# Reading a nanobody's interface with a cupin protein

The target is a cupin type-2 domain-containing protein from the Parcubacteria group, possibly one domain of a larger chain. Its site spans strands rich in hydrophobic side chains, nearby loops, and a helix bearing charged residues.

Target sequence: MENKEKIKQRMLREGFSIISEYDDPPNEVFPDHDHPGDQLLIIVRGSIEVTVSGKTSILKPRDEIFFPAKVVHKAKIGPEGCLYIDGERPAAQE

Starting nanobody (VHH): QVQLQESGGGLVQAGGSLRLSCAASGSDFSNNQMGWYRQAPGKQREFVAISFLDLEIYAGSVKGRFTISRDNAKNTVYLQMNSLEPEDTAVYYCNVLYSGRQYWGQGTQVTVSA

Folding the sequences together gives this model.
């Protein structure tokens, strides 16, 4: 199992310049949103439900998802809460 | 070591279809995000489609025309490309997200003629 510090260091090496740690309470809801840059989400403890375009998956420890810039998604924190690391970086310009 | 190998590219007339395949090795990627990106000459690599568990995510420019799918038993991801347009001309790269890092194949050329 990889600890939080190793995850953050790897995100830095991969070009994620804004790295945040969240430990959110059970069942917290994040309605549909997007980001202007790319986002990498890595689950450390608990669970988070992610929905994109009407499809839903539950992410568990060690799961990771990359959202390219401007991809709309929503989330719901699982019943046991969720500790996760969030990395953001600028999108490539089109 | 993570390795990705794309196939299925080629030359096709506008309105046609192609199916890309990407075989992955080095791990079981059933619970990892896999996807397709593309890079046209003089442009930056751009996102095309992503598959992760039950999620499928598409770039707006390809939504409704392209379909990502996967066969986890073969460690393989596919991109079905329909209603192709000249603007889809690019090198298409397979990608897997593994341990916080994106790994890339060598790419396969897709050329769509008018």
């Amino acid at each position: 199992m990889e600890n939080k510090e190793k995850i953050k260091q790897r995100m830095l090496r991969e070009g994620f310049s804004i790295i945040s740690e969240y430990d959110d309470p059970p069942n917290e809801v994040f309605p549909d949103h997007d980001h202007p840059g790319d986002q990498l989400l890595i689950i450390v403890r608990g669970s988070i439900e992610v929905t994109v375009s009407g499809k839903t998956s539950i992410l568990k420890p060690r799961d990771e998802i990359f959202f390219p810039a401007k991809v709309v998604h929503k989330a719901k924190i699982g019943p046991e809460g969720c500790l996760y690391i969030d990395g953001e970086r600028p999108a490539a310009q089109e | 070591q993570v390795q990705l190998q794309e196939s299925g590219g080629g030359l096709v007339q506008a309105g046609g279809s192609l199916r890309l395949s990407c075989a992955a090795s080095g791990s079981d990627f059933s619970n990892n995000q896999m996807g397709w990106y593309r890079q046209a000459p003089g442009k930056q690599r751009e996102f095309v489609a992503i598959s992760f568990l039950d999620l499928e995510i598409y770039a707006g420019s390809v939504k409704g025309r392209f379909t990502i799918s996967r066969d986890n038993a073969k460690n393989t991801v596919y991109l079905q490309m329909n209603s192709l347009e000249p603007e889809d001309t690019a090198v298409y790269y397979c990608n897997v997200l593994y341990s916080g890092r994106q790994y890339w194949g060598q790419g396969t050329q897709v050329t769509v003629s008018a």

Nothing here is measured: structures and outcomes alike are computed predictions. Numbering runs sequentially along each chain, not by an antibody scheme.

At the start, the binder's CDR2 lies along the target strands around S57 and I65, while CDR3 reaches target E64, F66 and the helix. Each mutant is made from, and compared with, the best design so far, called the incumbent.

## D54Q, G100D and R101H

Binder D54 and G100 make backbone hydrogen bonds to target S57 and E64 respectively, and binder R101 forms a salt bridge with target E14. With all three changed, does the nanobody hold the target more tightly or less tightly than the incumbent does?

Result: Less tightly; predicted binding drops, and the incumbent stays. Both backbone bonds survive and D100 pairs with target R10, but H101 trades the E14 salt bridge for a hydrogen bond. That trade may cost something, though no single change can be blamed.

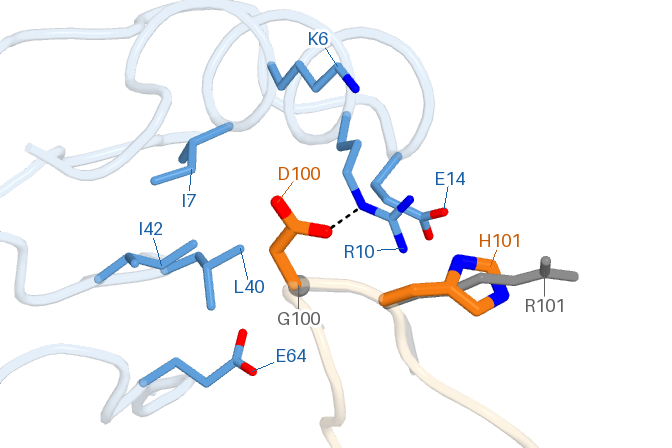
G100D and R101H, with old side chains in gray, new ones in orange, and target residues including R10, E14, I42 and E64 in blue. In every panel, a dashed line is a polar contact in that particular model; only those that persist from model to model count as bonds in the text.

## F52Q, D54T and S99Y

Binder F52 rests against target L59, D63 and I65. Through backbone hydrogen bonds, binder D54 holds target S57, and binder S99 holds target R10 and E64. If only improvements earn a place, does this mutant qualify?

Result: It doesn't; computed binding goes down. Q52 bonds to the target's E64 backbone but keeps only I65 of its old partners. T54 bonds to target T56 instead of S57, and Y99 adds contact with target I7. The lost S57 bond is one possible cause.

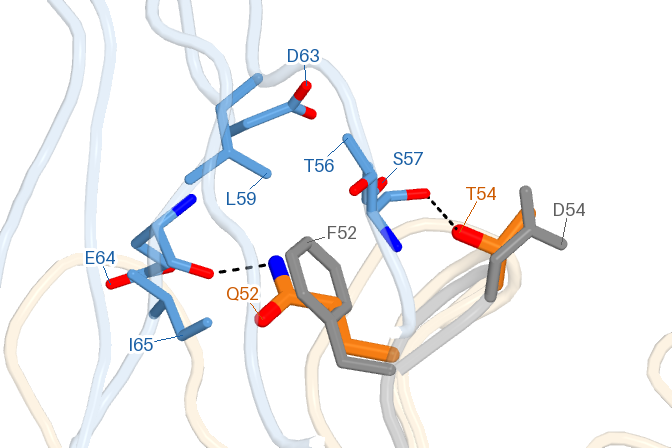
F52Q and D54T beside target T56, S57, L59, D63, E64 and I65.

## D54Y

This change puts a ring at CDR2 position 54, whose backbone bonds to target S57. Would skipping it mean missing a better binder?

Result: No, it is predicted to bind about the same, so D54 stays. The backbone bond persists, and binder E56 gains a salt bridge with target K55. A contact made through the backbone plausibly tolerates quite different side chains.

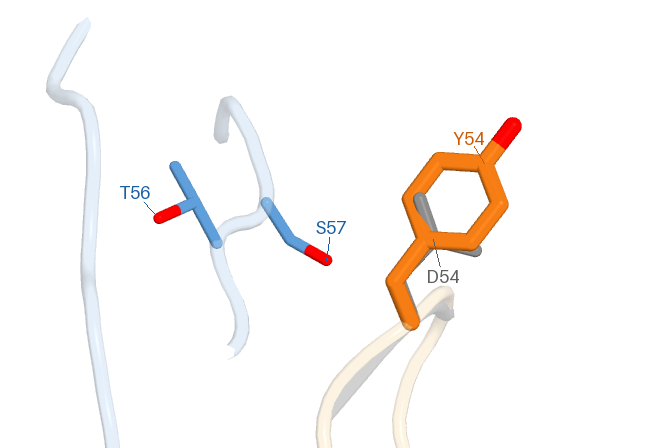
D54Y beside target T56 and S57.

## Q102Y

In CDR3, Q102 lies against target F66 and hydrogen-bonds to target R89. Does tyrosine do better or worse?

Result: Far worse in prediction, and the change is discarded. The mutant cannot be placed reliably on the target, so there are no new contacts to explain the loss.

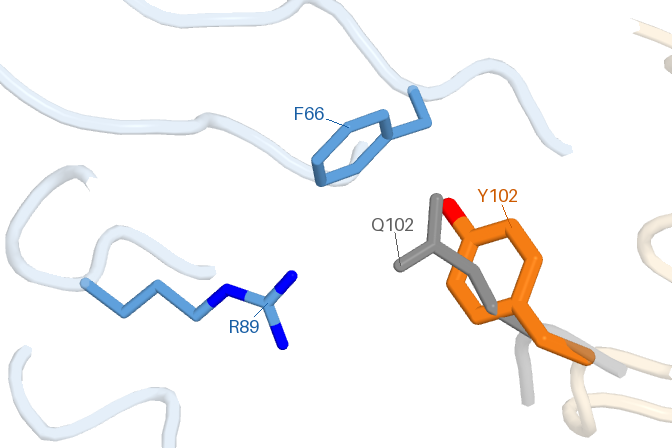
Q102Y with target F66 and R89.

## F52L, D54N and S99D

Binder F52 still touches target L59, D63 and I65, while backbone bonds link binder D54 to target S57 and binder S99 to target R10 and E64. Does this trio count as an improvement?

Result: It does; predicted binding goes up, and this mutant becomes the incumbent. L52 touches only target I65. The backbone bonds remain, N54 adds a hydrogen bond to the target's T56 backbone, and D99 forms a salt bridge with target R10. Elsewhere, binder E56 pairs with target K55, and binder Q44 settles against target Q93. Adding polar contacts while keeping position 52 hydrophobic may help, but the credit belongs to the set.

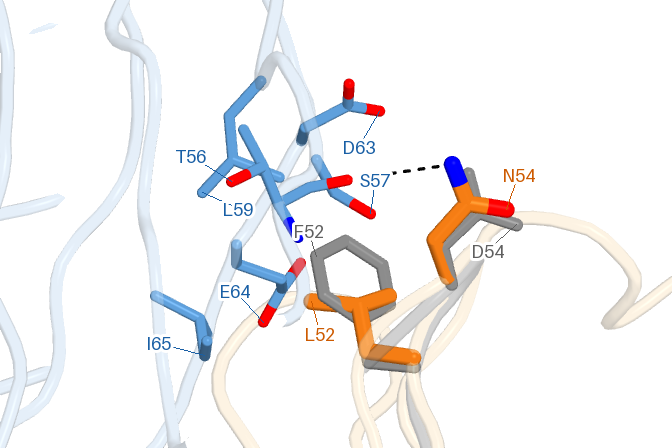
F52L and D54N near target T56, S57, L59, D63 and I65.

## D99N

Binder D99 has its salt bridge to target R10 and backbone bonds to target R10 and E64. Asparagine is similar in shape but neutral. Would passing over it cost us a better binder?

Result: No, modelled binding is about level, and D99 stays. The bridge disappears while the backbone bonds hold, suggesting that this charge pair contributes little overall.

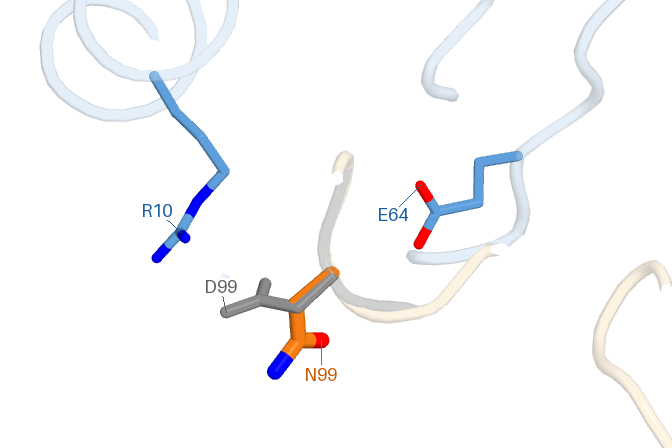
D99N with target R10 and E64.

## N54Q

Binder N54 bonds to the backbone of target T56 and, through its own backbone, to target S57. Does a longer amide help or hurt?

Result: Neither; predicted binding is about the same, and N54 stays. Q54 keeps the S57 bond and loses the one to T56, which therefore seems dispensable.

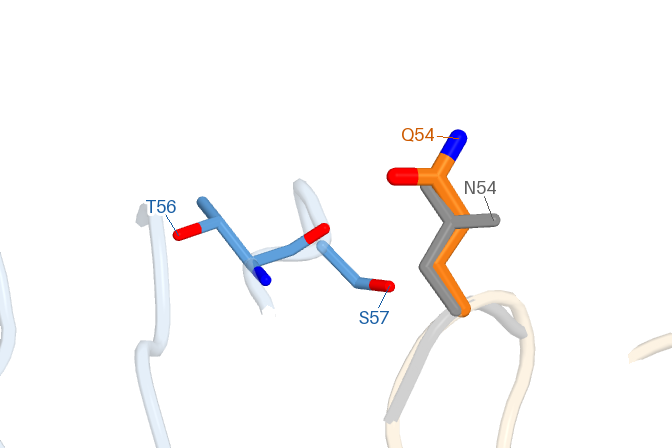
N54Q beside target T56 and S57.

## L52N, L55F and I57F

In CDR2, L52 touches target I65, L55 nestles among target V50, K55, T56 and S57, and I57 meets target V52 and V71. Do one amide and two rings earn a place?

Result: They don't; computed binding falls steeply, and no dependable bound arrangement emerges. The rings may crowd the strands, or asparagine may suit I65 poorly; these possibilities cannot be separated.

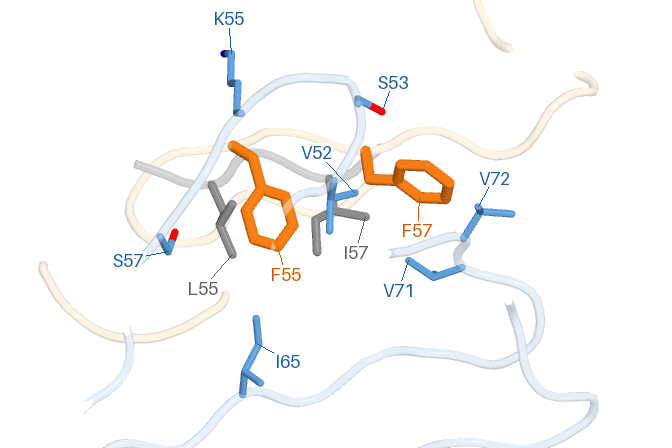
L55F and I57F with target residues including V52, K55, S57 and V71.

## Q102F

Binder Q102 still contacts target F66 and bonds to target R89, a bond that phenylalanine's side chain cannot make. Would dropping this mutant mean missing a better binder?

Result: Yes, keep it; it is predicted to bind better and becomes the incumbent. F102 lies against target E14, F16 and F66 and makes a backbone bond to E14. Some contacts elsewhere lapse, including binder L97 with target F66. The ring probably suits the two target phenylalanines. Tyrosine's hydroxyl may be hard to accommodate there, although that change was made in an earlier incumbent.

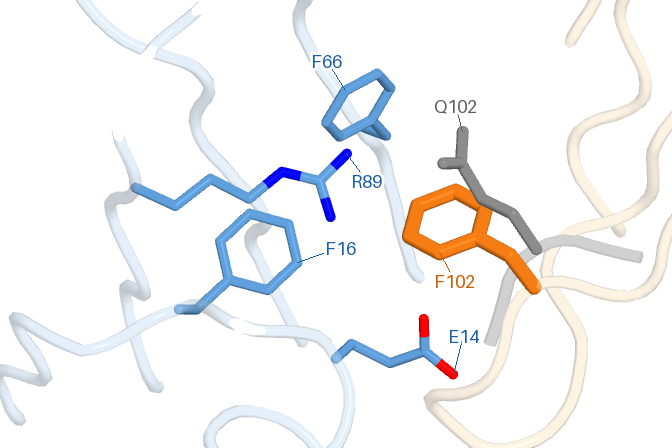
Q102F among target E14, F16, F66 and R89.

## L97F

In CDR3, L97 sits against target L40, E64 and I65. Is a ring better or worse here?

Result: Much worse; expected binding drops sharply, and L97 stays. No trustworthy complex emerges, so we can only infer that the space fits leucine but not a larger, rigid group.

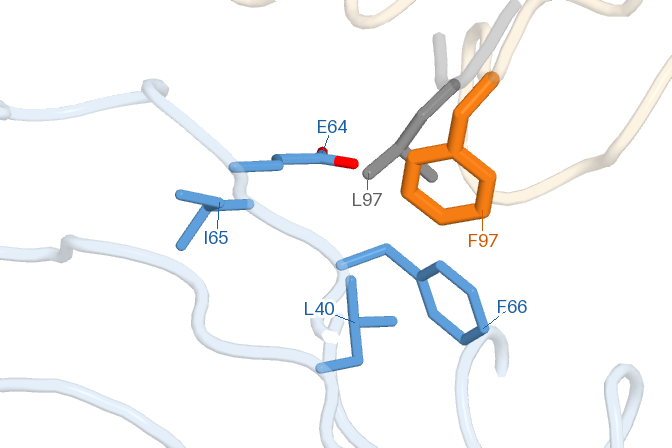
L97F with target L40, E64, I65 and F66.

## L55D

Binder L55 contacts target V50, K55, T56 and S57. Aspartate brings a negative charge near that lysine. Does it qualify as a gain?

Result: It doesn't; predicted binding falls a long way, and the binder's placement becomes uncertain. Losing hydrophobic contact and burying a charge near target V50 probably cost more than any attraction to the lysine repays.

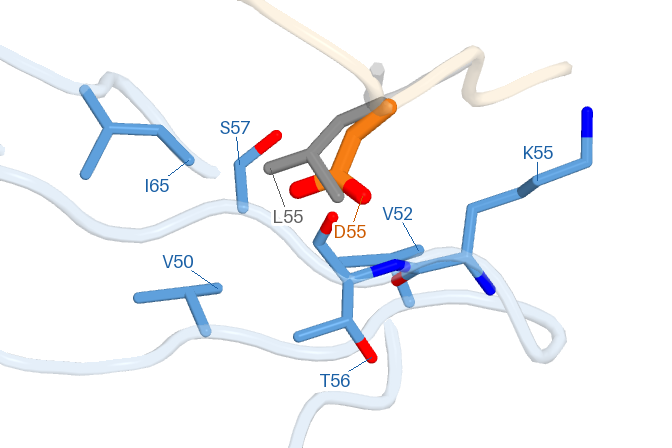
L55D laid onto the earlier design's pose, with target V50, V52, K55, T56, S57 and I65.

## Y98K

In CDR3, Y98 only grazes target E64. Would leaving out the lysine mutant forfeit a better binder?

Result: Yes; modelled binding improves, and K98 joins the incumbent. It too merely brushes E64. Elsewhere, binder E56 regains its bridge to target K55, binder R101 meets target R10, and binder D99 loses its bridge to R10. The benefit may be indirect, since the lysine's own contacts do not explain it.

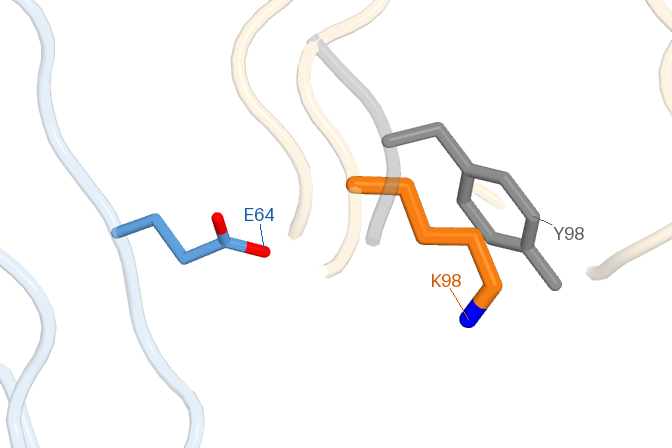
Y98K near target E64.

## F102M

Binder F102 touches target E14, F16 and F66. Does flexible, hydrophobic methionine bind better or worse?

Result: Worse; predicted binding declines, and F102 stays. M102 keeps only F66 and loses the backbone bond to E14. Hydrophobicity alone seems insufficient, and the ring's breadth probably lets it span this patch.

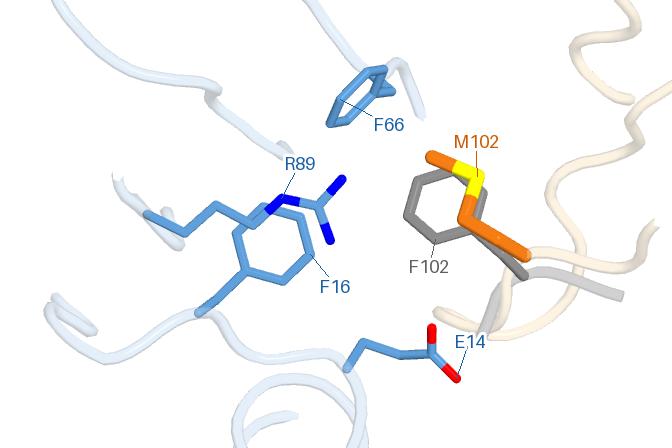
F102M among target E14, F16, F66 and R89.

## K98I

Binder K98 has only glancing contact with target E64. Does uncharged, branched isoleucine make the cut?

Result: It doesn't; computed binding is flat, and K98 stays. I98 gains a backbone bond to target R10. Positive charge appears unnecessary here, so the earlier gain may owe more to removing tyrosine.

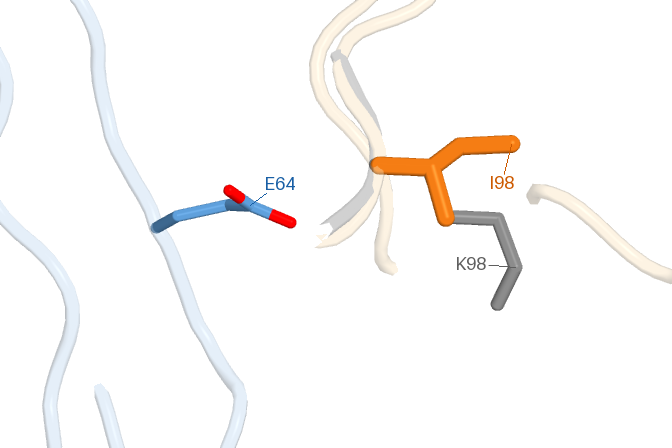
K98I near target E64.

## I50K, G100V and R101D

Binder I50 touches target P68, binder G100 makes a backbone bond to target E64, and binder R101 leans on target R10. Would we miss a better binder by setting this mutant aside?

Result: No, drop it; predicted binding declines. K50 adds contact with target F66, and V100 with target R10 and M11, but D101 puts a negative charge near target E14, and binder Q44 lets go of target Q93. Repulsion may outweigh the added packing, though it is not tested alone.

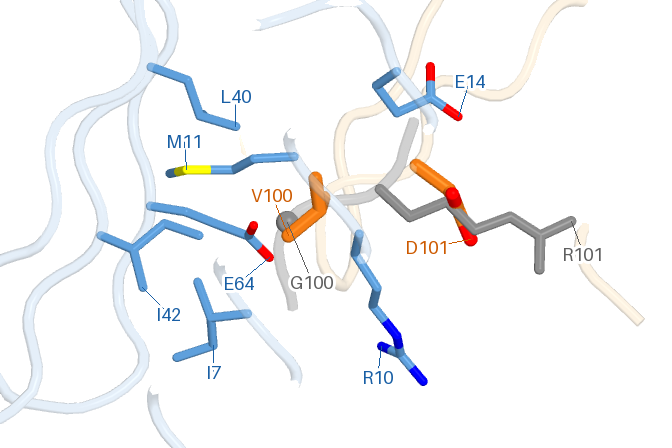
G100V and R101D with target residues including R10, M11, E14 and E64.

## I50Y, N54Q and F102R

Binder I50 meets target P68, binder N54 bonds to target T56 and S57, and binder F102 spans target E14, F16 and F66. Is the combined change better or worse?

Result: Far worse in prediction, so the incumbent stands. Y50 adds target F66, and Q54 bonds only to target S57. R102 keeps F66 and pairs with target E94, but leaves E14 and F16 and approaches the target's positive R89. Since N54Q alone has little effect, the arginine is a plausible culprit, though Y50 may contribute.

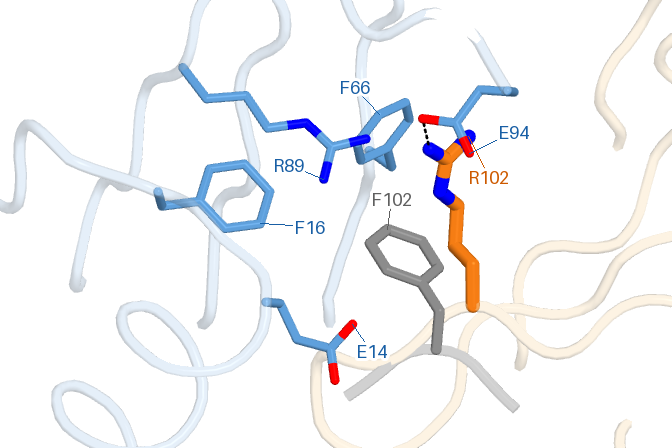
F102R among target E14, F16, F66, R89 and E94.

## N54E

Binder N54 hydrogen-bonds to target T56 and S57. Does glutamate qualify as an improvement?

Result: It doesn't; expected binding goes down. E54 loses T56 and adds a hydrogen bond to S57. Glutamine loses T56 harmlessly, which points toward charge, yet replacing the original aspartate with tyrosine brings no gain. The contacts leave this unresolved.

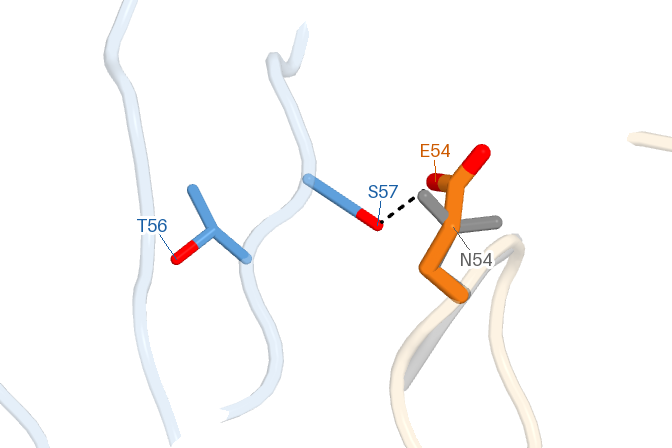
N54E beside target T56 and S57.

## The final design and what the target wants

The best design carries F52L, D54N, Y98K, S99D and Q102F, and is predicted to bind far better than the start, with a confidently modelled interface.

Final sequence: QVQLQESGGGLVQAGGSLRLSCAASGSDFSNNQMGWYRQAPGKQREFVAISLLNLEIYAGSVKGRFTISRDNAKNTVYLQMNSLEPEDTAVYYCNVLKDGRFYWGQGTQVTVSA

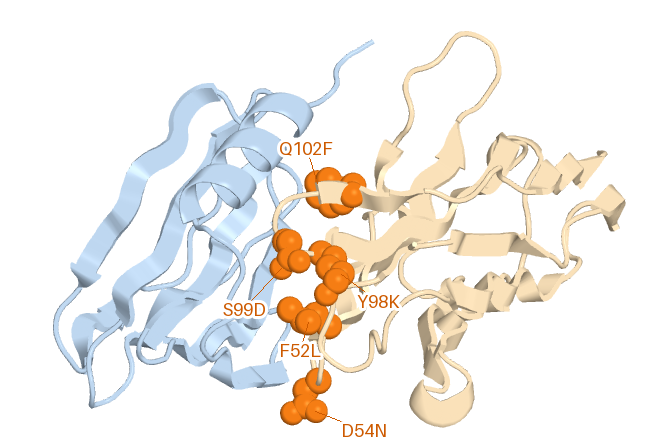
The whole final complex, with the target pale blue, the binder pale orange, and side chains that differ from the start as orange spheres.

The predictions favor hydrophobic side chains of the appropriate size and shape. The clearest case is phenylalanine at binder 102, against target F16 and F66. They also favor leucine at binder 97, against target L40 and I65, and at binder 55, against target V50. Binder F47, I50, L52 and I57 extend this surface, and binder Q33 and Q44 add hydrogen bonds, though none of these is tested alone.

Backbone bonds from binder 54, 99 and 100 persist in every incumbent. The predictions favor a neutral amide over glutamate at 54, accept aspartate or asparagine at 99, and prefer lysine or isoleucine to tyrosine at 98. Glycine at 100 and arginine at 101 remain the cautious choices.

They disfavor tyrosine or methionine at binder 102, phenylalanine at 97, and aspartate at 55. On the weaker evidence of combined changes, they also argue against rings at binder 55 and 57 together, and against placing a like charge beside target E14 or R89.